Biochemist: The target is an AraC-type arabinose-binding/dimerisation domain-containing protein from Paenibacillus.

Target sequence: MNFHQLIPLVPLIDHIQTGSSSVAIESSPAKYQLIIVRQGHLTLNWDGHEPIICSQAYACHPDQGDYTLQVPRTKTVDYVIITYTMLPLEHIWTLQGHLTTLSEIKIHYMLD

Starting nanobody, numbered sequentially along the chain: DVQLVESGGGLVQAGGSLGLSCAASGTIDNLYGMGWYRQAPGKQREMVATSYSNGRLKYADSAKGRFTISRDNAKNTVYLQMNSLKPEDTAVYYCNYAKRVTEGIAEIYWGQGTQVTVSS

In silico complex, binder last:
Amino acid sequence: MNFHQLIPLVPLIDHIQTGSSSVAIESSPAKYQLIIVRQGHLTLNWDGHEPIICSQAYACHPDQGDYTLQVPRTKTVDYVIITYTMLPLEHIWTLQGHLTTLSEIKIHYMLD
Amino acid sequence: DVQLVESGGGLVQAGGSLGLSCAASGTIDNLYGMGWYRQAPGKQREMVATSYSNGRLKYADSAKGRFTISRDNAKNTVYLQMNSLKPEDTAVYYCNYAKRVTEGIAEIYWGQGTQVTVSS
């Protein structure tokens, strides 16, 4: 019986931040973010990488490093940043990228 | 809350040098970092150099070896010395002040920008 079959994964929400302005986000080991855009669109910028345009939801992985969330200067943006930890910490959690279909069900579950 | 005044932009020939400065005023607290971003026409705003409150410096690959960021904490001022300028460095350069609001997250205040134009 392997280790993964015996240990359930539990998300623990550290912080929920709402906002409409640009922010800088410092990466930390085992700290994950879900970026949920409620109105408008924004970009996620990692140094040395193409900007990612997000109009729905994006899962940030700490291995991506520090980034900025940048909002357009002339448009209204409303977003939520959910910072969470997955337990047990030794388990590999790989969720990363746009969340536009099946992951929307998971996001709704986490917010409720 | 935080106001930023940039200066030093202008027109310079390729291979030349230019120094930028940016003074912060207002509610100066909870500094995470001050830095310089740039935006060329039709492109996204990109980091050039950042001076963090803990003394760490970070440079974009395109800036390494040519640009030097420094900060005077007594004047709440950040500087960018740009050497060996290339036409691709042409952009509006924005100063920022990142103010920590919670662990790991800082709100970014932007200046109005200063134009740097490098002619060939």

Structural biologist: All structures and outcomes here are computed rather than measured, with each effect judged by comparing predicted interfaces.

Biochemist: The first candidate is Y59N/I108K, with the starting nanobody as template. Its Tyr59, in CDR2, has no consistent contact. Its Ile108, in CDR3, forms a backbone hydrogen bond with target Ser22 and rests against Ser22, Val23, Ala24 and Thr68. True or false: this candidate is predicted to bind less well.

Structural biologist: True, far less well, and no reliable placement emerges. A charged lysine probably suits that small, uncharged patch poorly, though Y59N could share the blame.

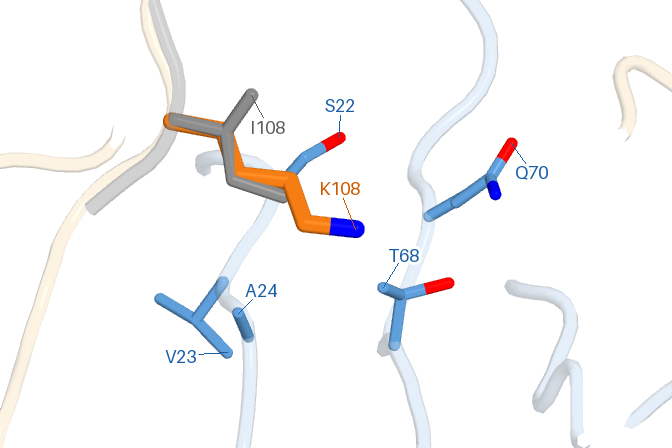
I108K laid onto the template's pose near target Ser22, Val23, Ala24 and Thr68, with the old side chain gray, the new one orange and target residues blue. Dashes in these pictures mark polar contacts in a single prediction; a bond that most other predictions lack is treated as absent in the text.

Biochemist: Gly104, in the binder's CDR3, has a backbone hydrogen bond with target Glu26. Would G104N improve predicted binding?

Structural biologist: Yes, an improvement. Asn104 keeps that bond and also leans against Glu26. Replacing flexible glycine may help hold the loop in its bound shape. This becomes the template.

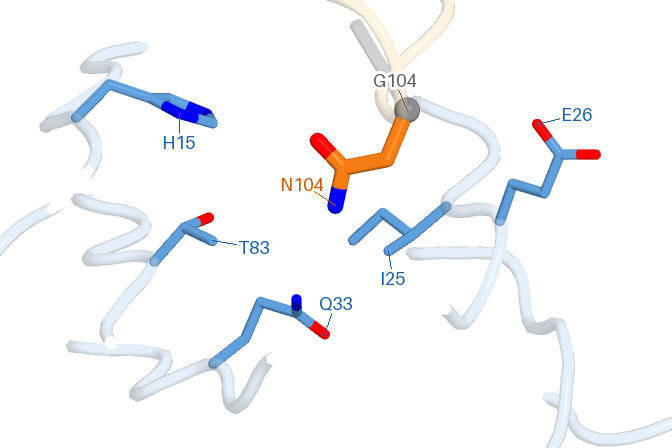
G104N among target His15, Ile25, Glu26 and Gln33.

Biochemist: The binder's Tyr59 now grazes target Asp47, and its Glu107, in CDR3, hydrogen-bonds to target Ser21. If the template acquires Y59D/E107K, which way does modelled binding move?

Structural biologist: Sharply downward, with no dependable docking. Aspartate might repel Asp47, while lysine reverses the charge beside Ser21, but I can't separate the two effects.

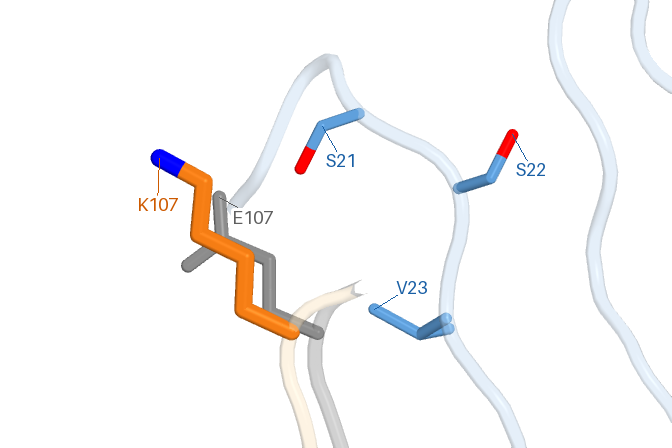
E107K laid onto the template's pose beside target Ser21, Ser22 and Val23.

Biochemist: Tyr32, in the binder's CDR1, lies against target Ala24 and Glu26. Is Y32R a help, a hindrance or neither for predicted binding?

Structural biologist: A hindrance. Arg32 touches Glu26 and forms a salt bridge with it, but no longer covers Ala24, and binder Ile108 loses target Thr68. In this template, the charge pair apparently doesn't repay the lost packing.

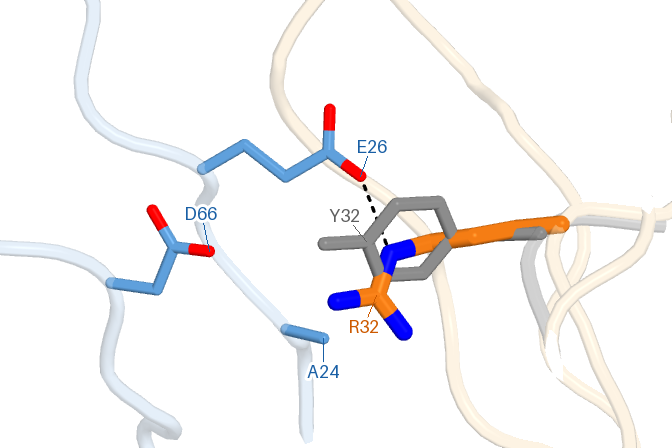
Y32R near target Ala24, Glu26 and Asp66.

Biochemist: The binder's Asn104 has its backbone bond and its packing with target Glu26. Is N104S predicted to be the better binder?

Structural biologist: No, predicted comparable, so we keep asparagine. Ser104 retains the backbone bond without the packing. That suggests asparagine's advantage over glycine owes more to backbone shape than to its extra contact.

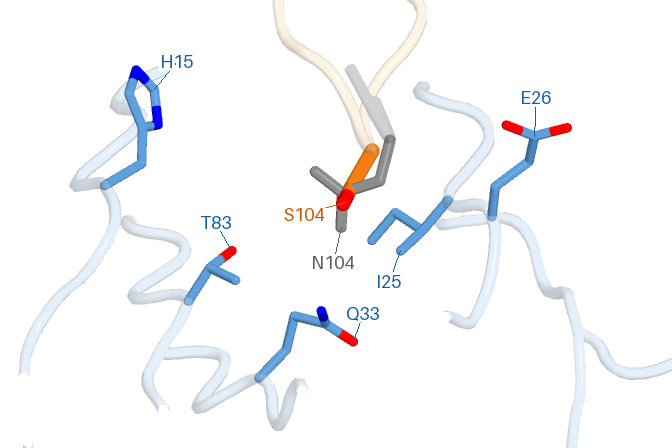
N104S near target His15, Ile25 and Glu26.

Biochemist: Next door, the binder's Ile105 nestles against target Gln17, Val23 and Ile81. With I105L, would you expect a stronger or weaker binder?

Structural biologist: Much weaker, and the model can't settle on a binding position. Leucine is the same size and similarly hydrophobic, so shape is the likely issue. Isoleucine branches closer to the backbone, which favors an extended strand and may fit this site more closely.

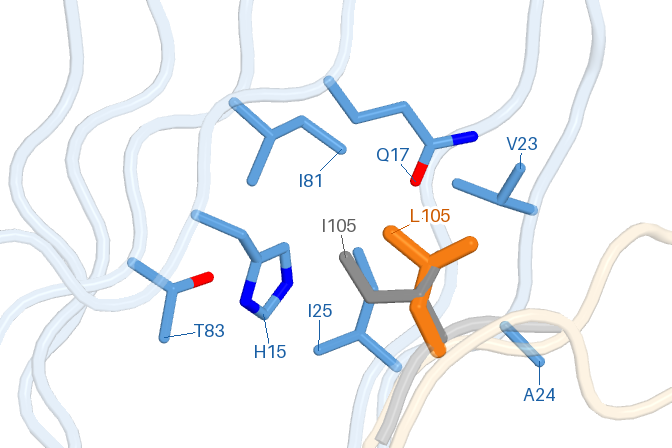
I105L facing target Gln17, Val23, Ile25 and Ile81.

Biochemist: Now N104Y/A106L. The binder's Asn104 contacts target Glu26 as before, and its Ala106 pairs backbones with target Ala24. True or false: predicted binding falls below the template's.

Structural biologist: True, far below, with no convincing arrangement of the complex. Both side chains grow, and either might crowd the stretch where CDR3 lines up with the target's strand.

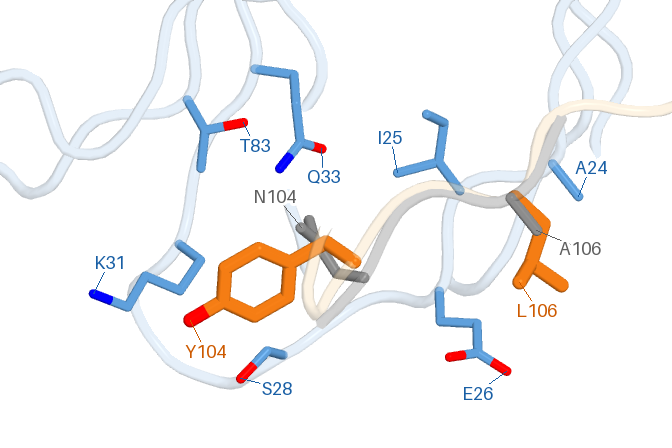
N104Y/A106L near target Ala24, Ile25, Glu26, Ser28 and Lys31.

Biochemist: The binder's Ile108 still bonds to the backbone of target Ser22 and touches Ser22, Val23, Ala24 and Thr68. Would switching to I108L improve the prediction?

Structural biologist: Yes, it improves. Leu108 keeps all of those contacts except Thr68. Binder Tyr32 gains a hydrogen bond to target Glu26, and binder Arg45 a backbone hydrogen bond to target Gln70. Meanwhile Tyr32 leaves target Ala24, and binder Lys58 leaves target Asp47. Leucine may let the whole nanobody seat a little differently. It joins the template.

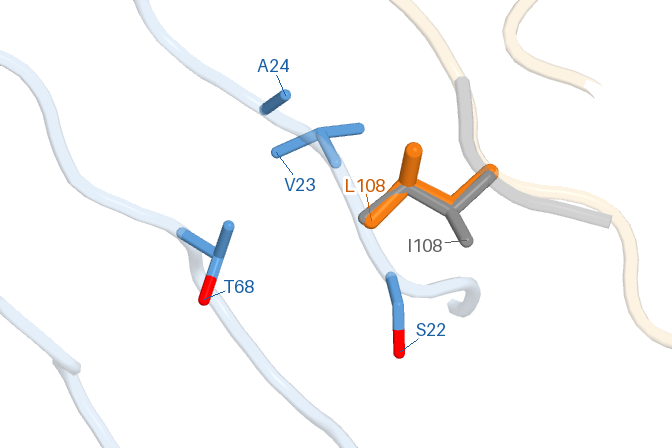
I108L against target Ser22, Val23, Ala24 and Thr68.

Biochemist: Lys58, in the binder's CDR2, now has no persistent target contact. Suppose we add K58I: where does computed binding go?

Structural biologist: Steeply downward. Ile58 finds no lasting partner either, and binder Arg56 gains a salt bridge with target Asp66, so the contacts don't explain the drop. Losing positive charge near the target's aspartates is one possibility.

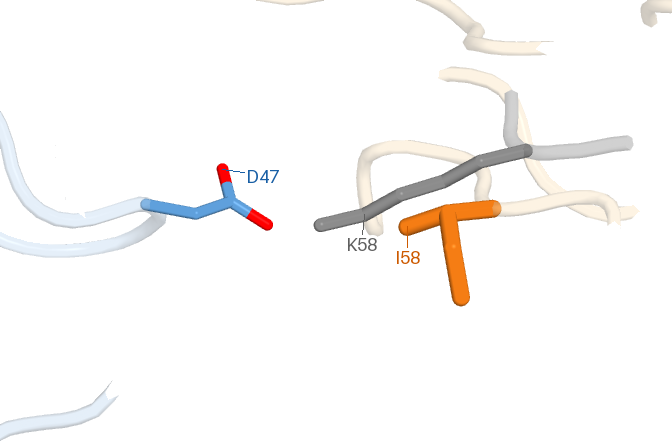
K58I near target Asp47.

Biochemist: The binder's Tyr32 touches and hydrogen-bonds to target Glu26, while its Val101, in CDR3, just brushes target Gln17. What's your verdict on Y32R/V101I for predicted binding?

Structural biologist: A help, and both swaps carry forward. Arg32 forms a salt bridge with Glu26, while binder Arg100 loses its own. The larger Ile101 sits against Gln17, and binder Gln44 picks up target Thr43. Y32R alone hurt an earlier template, so V101I may supply the gain, or arginine may suit the Leu108 background better. Neither idea is isolated here.

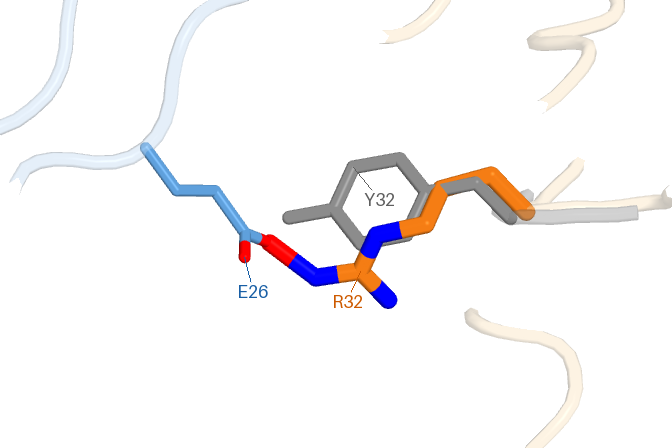
Y32R beside target Glu26.

Biochemist: In the binder's CDR3, Ala98 makes no regular contact. Asn104 now hydrogen-bonds to target His15 and to the Glu26 backbone, alongside its backbone pairing and packing with Glu26. Is A98E/N104L predicted to bind better?

Structural biologist: Yes, predicted better, giving a new template. Glu98 only skims target Ala24. Leu104 gives up the side-chain hydrogen bonds but keeps the backbone pairing, and reaches target Ser28 and Lys31, whose long carbon chain could suit leucine. Three binder residues also gain contacts: Arg32 bonds to the Ala24 backbone, Tyr37 meets target Thr68, and Asp61 makes a backbone hydrogen bond to target Asp47. The credit belongs to the pair of swaps.

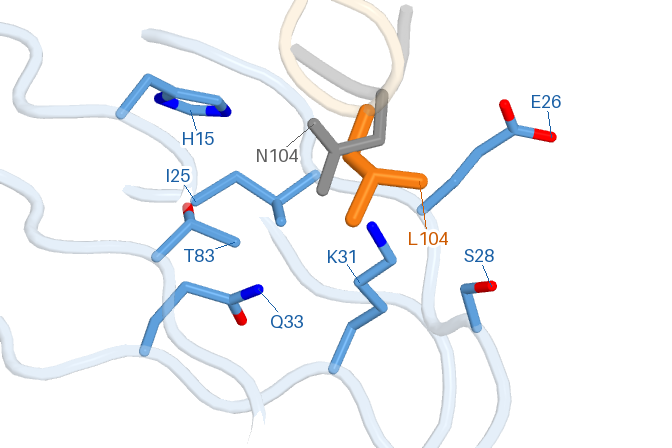
N104L among target His15, Glu26, Ser28 and Lys31.

Biochemist: The binder's Glu98 skims target Ala24, and its Thr102 lightly touches target His15 and Gln17. Would E98M/T102S give a stronger or weaker binder in the model?

Structural biologist: Weaker. Met98 still hardly reaches Ala24. Ser102 settles against His15 and binder Ile105 gains Gln17, but the binder loses Arg32's bond to Ala24, Gln44's contact with target Thr43 and Arg56's salt bridge with target Glu26. Those scattered losses probably outweigh the local gains, whichever swap causes them.

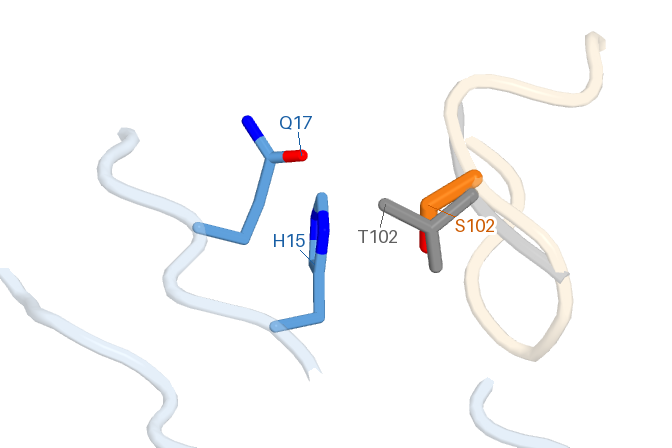
T102S beside target His15 and Gln17.

Biochemist: The binder's Ala106 contributes its backbone bond with target Ala24. True or false: with A106T, predicted binding no longer matches the template's.

Structural biologist: True, it is far weaker. Thr106 keeps the bond, yet binder Arg32, Tyr37 and Gln44 lose their contacts with target Ala24, Thr68 and Thr43, respectively. Extra bulk here seems to unseat other parts of the interface, which would also fit the earlier result with A106L.

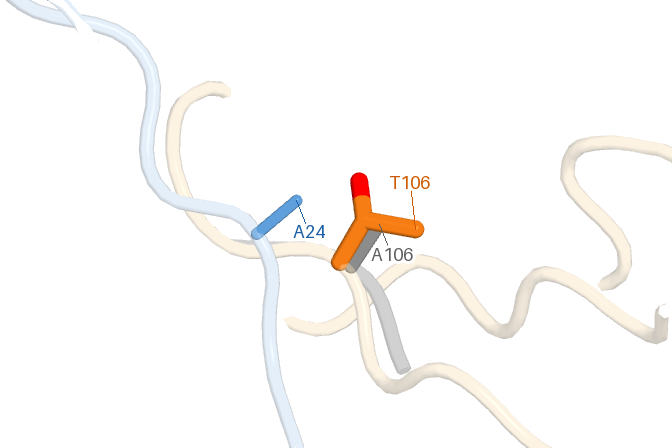
A106T opposite target Ala24.

Biochemist: The binder's Thr102 grazes target His15 and Gln17, and its Ile105 now fits against target Val23, Ile25 and Ile81. Would T102Q/I105W improve modelled binding?

Structural biologist: No, a large setback. Gln102 touches His15 and hydrogen-bonds to Gln17. Trp105 spreads over His15, Gln17, Ile25 and Ile81 but loses Val23. Binder Ile101 also comes off Gln17, and binder Leu104 off target Lys31. The large ring may displace the loop, consistent with the shape sensitivity seen with I105L, though T102Q could contribute.

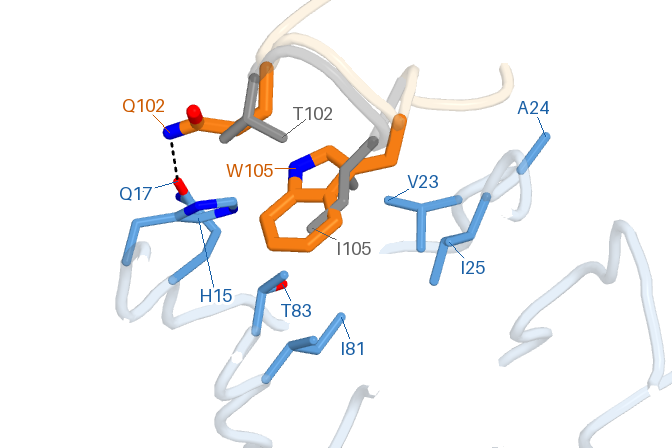
T102Q/I105W near target His15, Gln17, Val23, Ile25 and Ile81.

Biochemist: The binder's Arg32 bonds to the backbone of target Ala24, and both touches and forms a salt bridge with Glu26. Its Lys58 now has a salt bridge with target Asp66. Where would R32I/K58Y send predicted binding?

Structural biologist: A long way down, leaving no trustworthy pose. Neither replacement can form a salt bridge, so the binder probably loses two holds on acidic residues at once. I can't say which matters more.

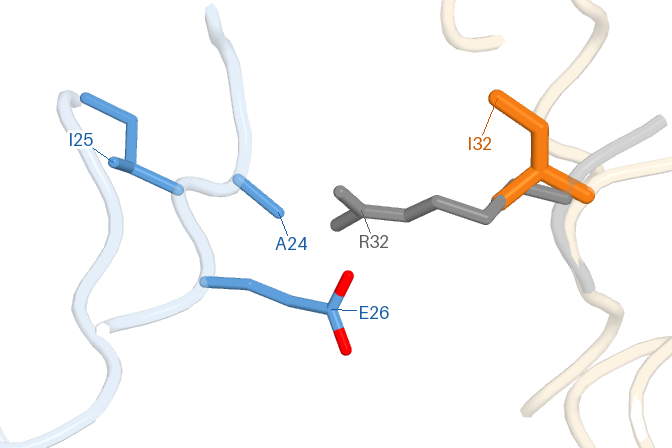
R32I laid onto the template's pose near target Ala24, Ile25 and Glu26.

Biochemist: The binder's Glu107 rests on target Ser21 and hydrogen-bonds to it. Does E107R help predicted binding, hinder it or do neither?

Structural biologist: It hinders. Arg107 makes both of the same contacts, so they offer no explanation. The earlier candidate containing E107K also fared worse, which hints that positive charge is unwelcome here.

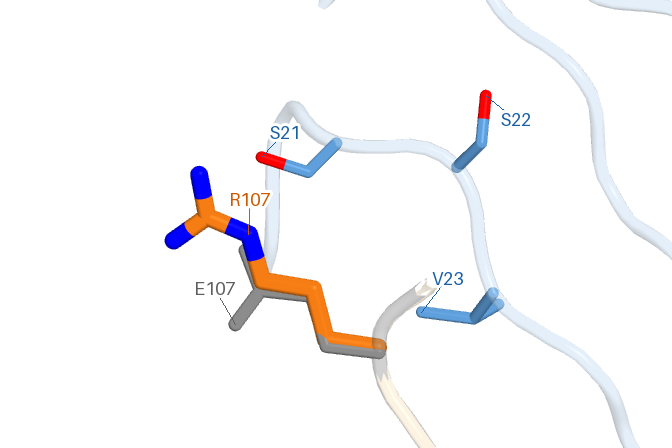
E107R beside target Ser21, Ser22 and Val23.

Biochemist: Which design comes out best overall?

Structural biologist: The current template, carrying Y32R/A98E/V101I/N104L/I108L. It is predicted to bind far better than the starting nanobody, with a confidently modelled interface.

Final sequence: DVQLVESGGGLVQAGGSLGLSCAASGTIDNLRGMGWYRQAPGKQREMVATSYSNGRLKYADSAKGRFTISRDNAKNTVYLQMNSLKPEDTAVYYCNYEKRITELIAELYWGQGTQVTVSS

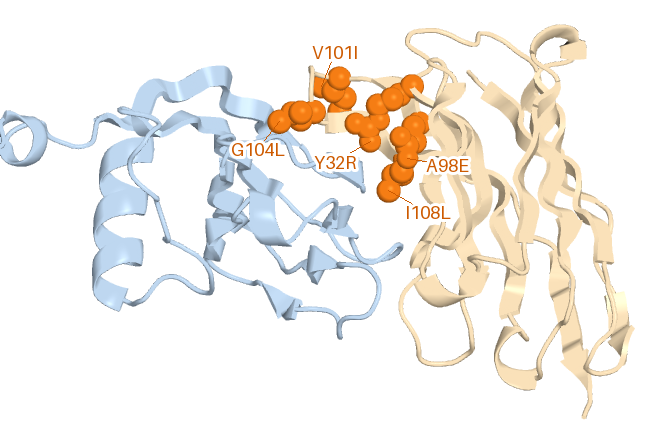
The whole final complex, with the target pale blue, the binder pale orange and the side chains that differ from the start as orange spheres.

Biochemist: So what does this target want from a binder?

Structural biologist: The predictions favor a CDR3 that runs along the target like an added strand, with binder positions 104, 106 and 108 bonding to the backbones of target Glu26, Ala24 and Ser22. Along it, they favor isoleucine at 105 against target Val23, Ile25 and Ile81, a small alanine at 106, glutamate at 107 beside target Ser21, and leucine at 108. Position 104 is more tolerant: asparagine and serine perform alike, and leucine appears in the best design. Like Glu98, Ile101 and Arg32, that leucine earns its place only as part of a pair.

Around that strand, the best model sets positive side chains against the target's acids, with binder Arg32 and Arg56 on Glu26 and Lys58 on Asp66. Framework residues Tyr37, Gln44, Arg45 and Asp61 broaden the contact. The predictions argue against reshaping 105, enlarging 106, removing Lys58 or putting positive charge at 107, and less certainly at 108. They also caution that a new salt bridge or hydrogen bond may not pay when it costs packing elsewhere.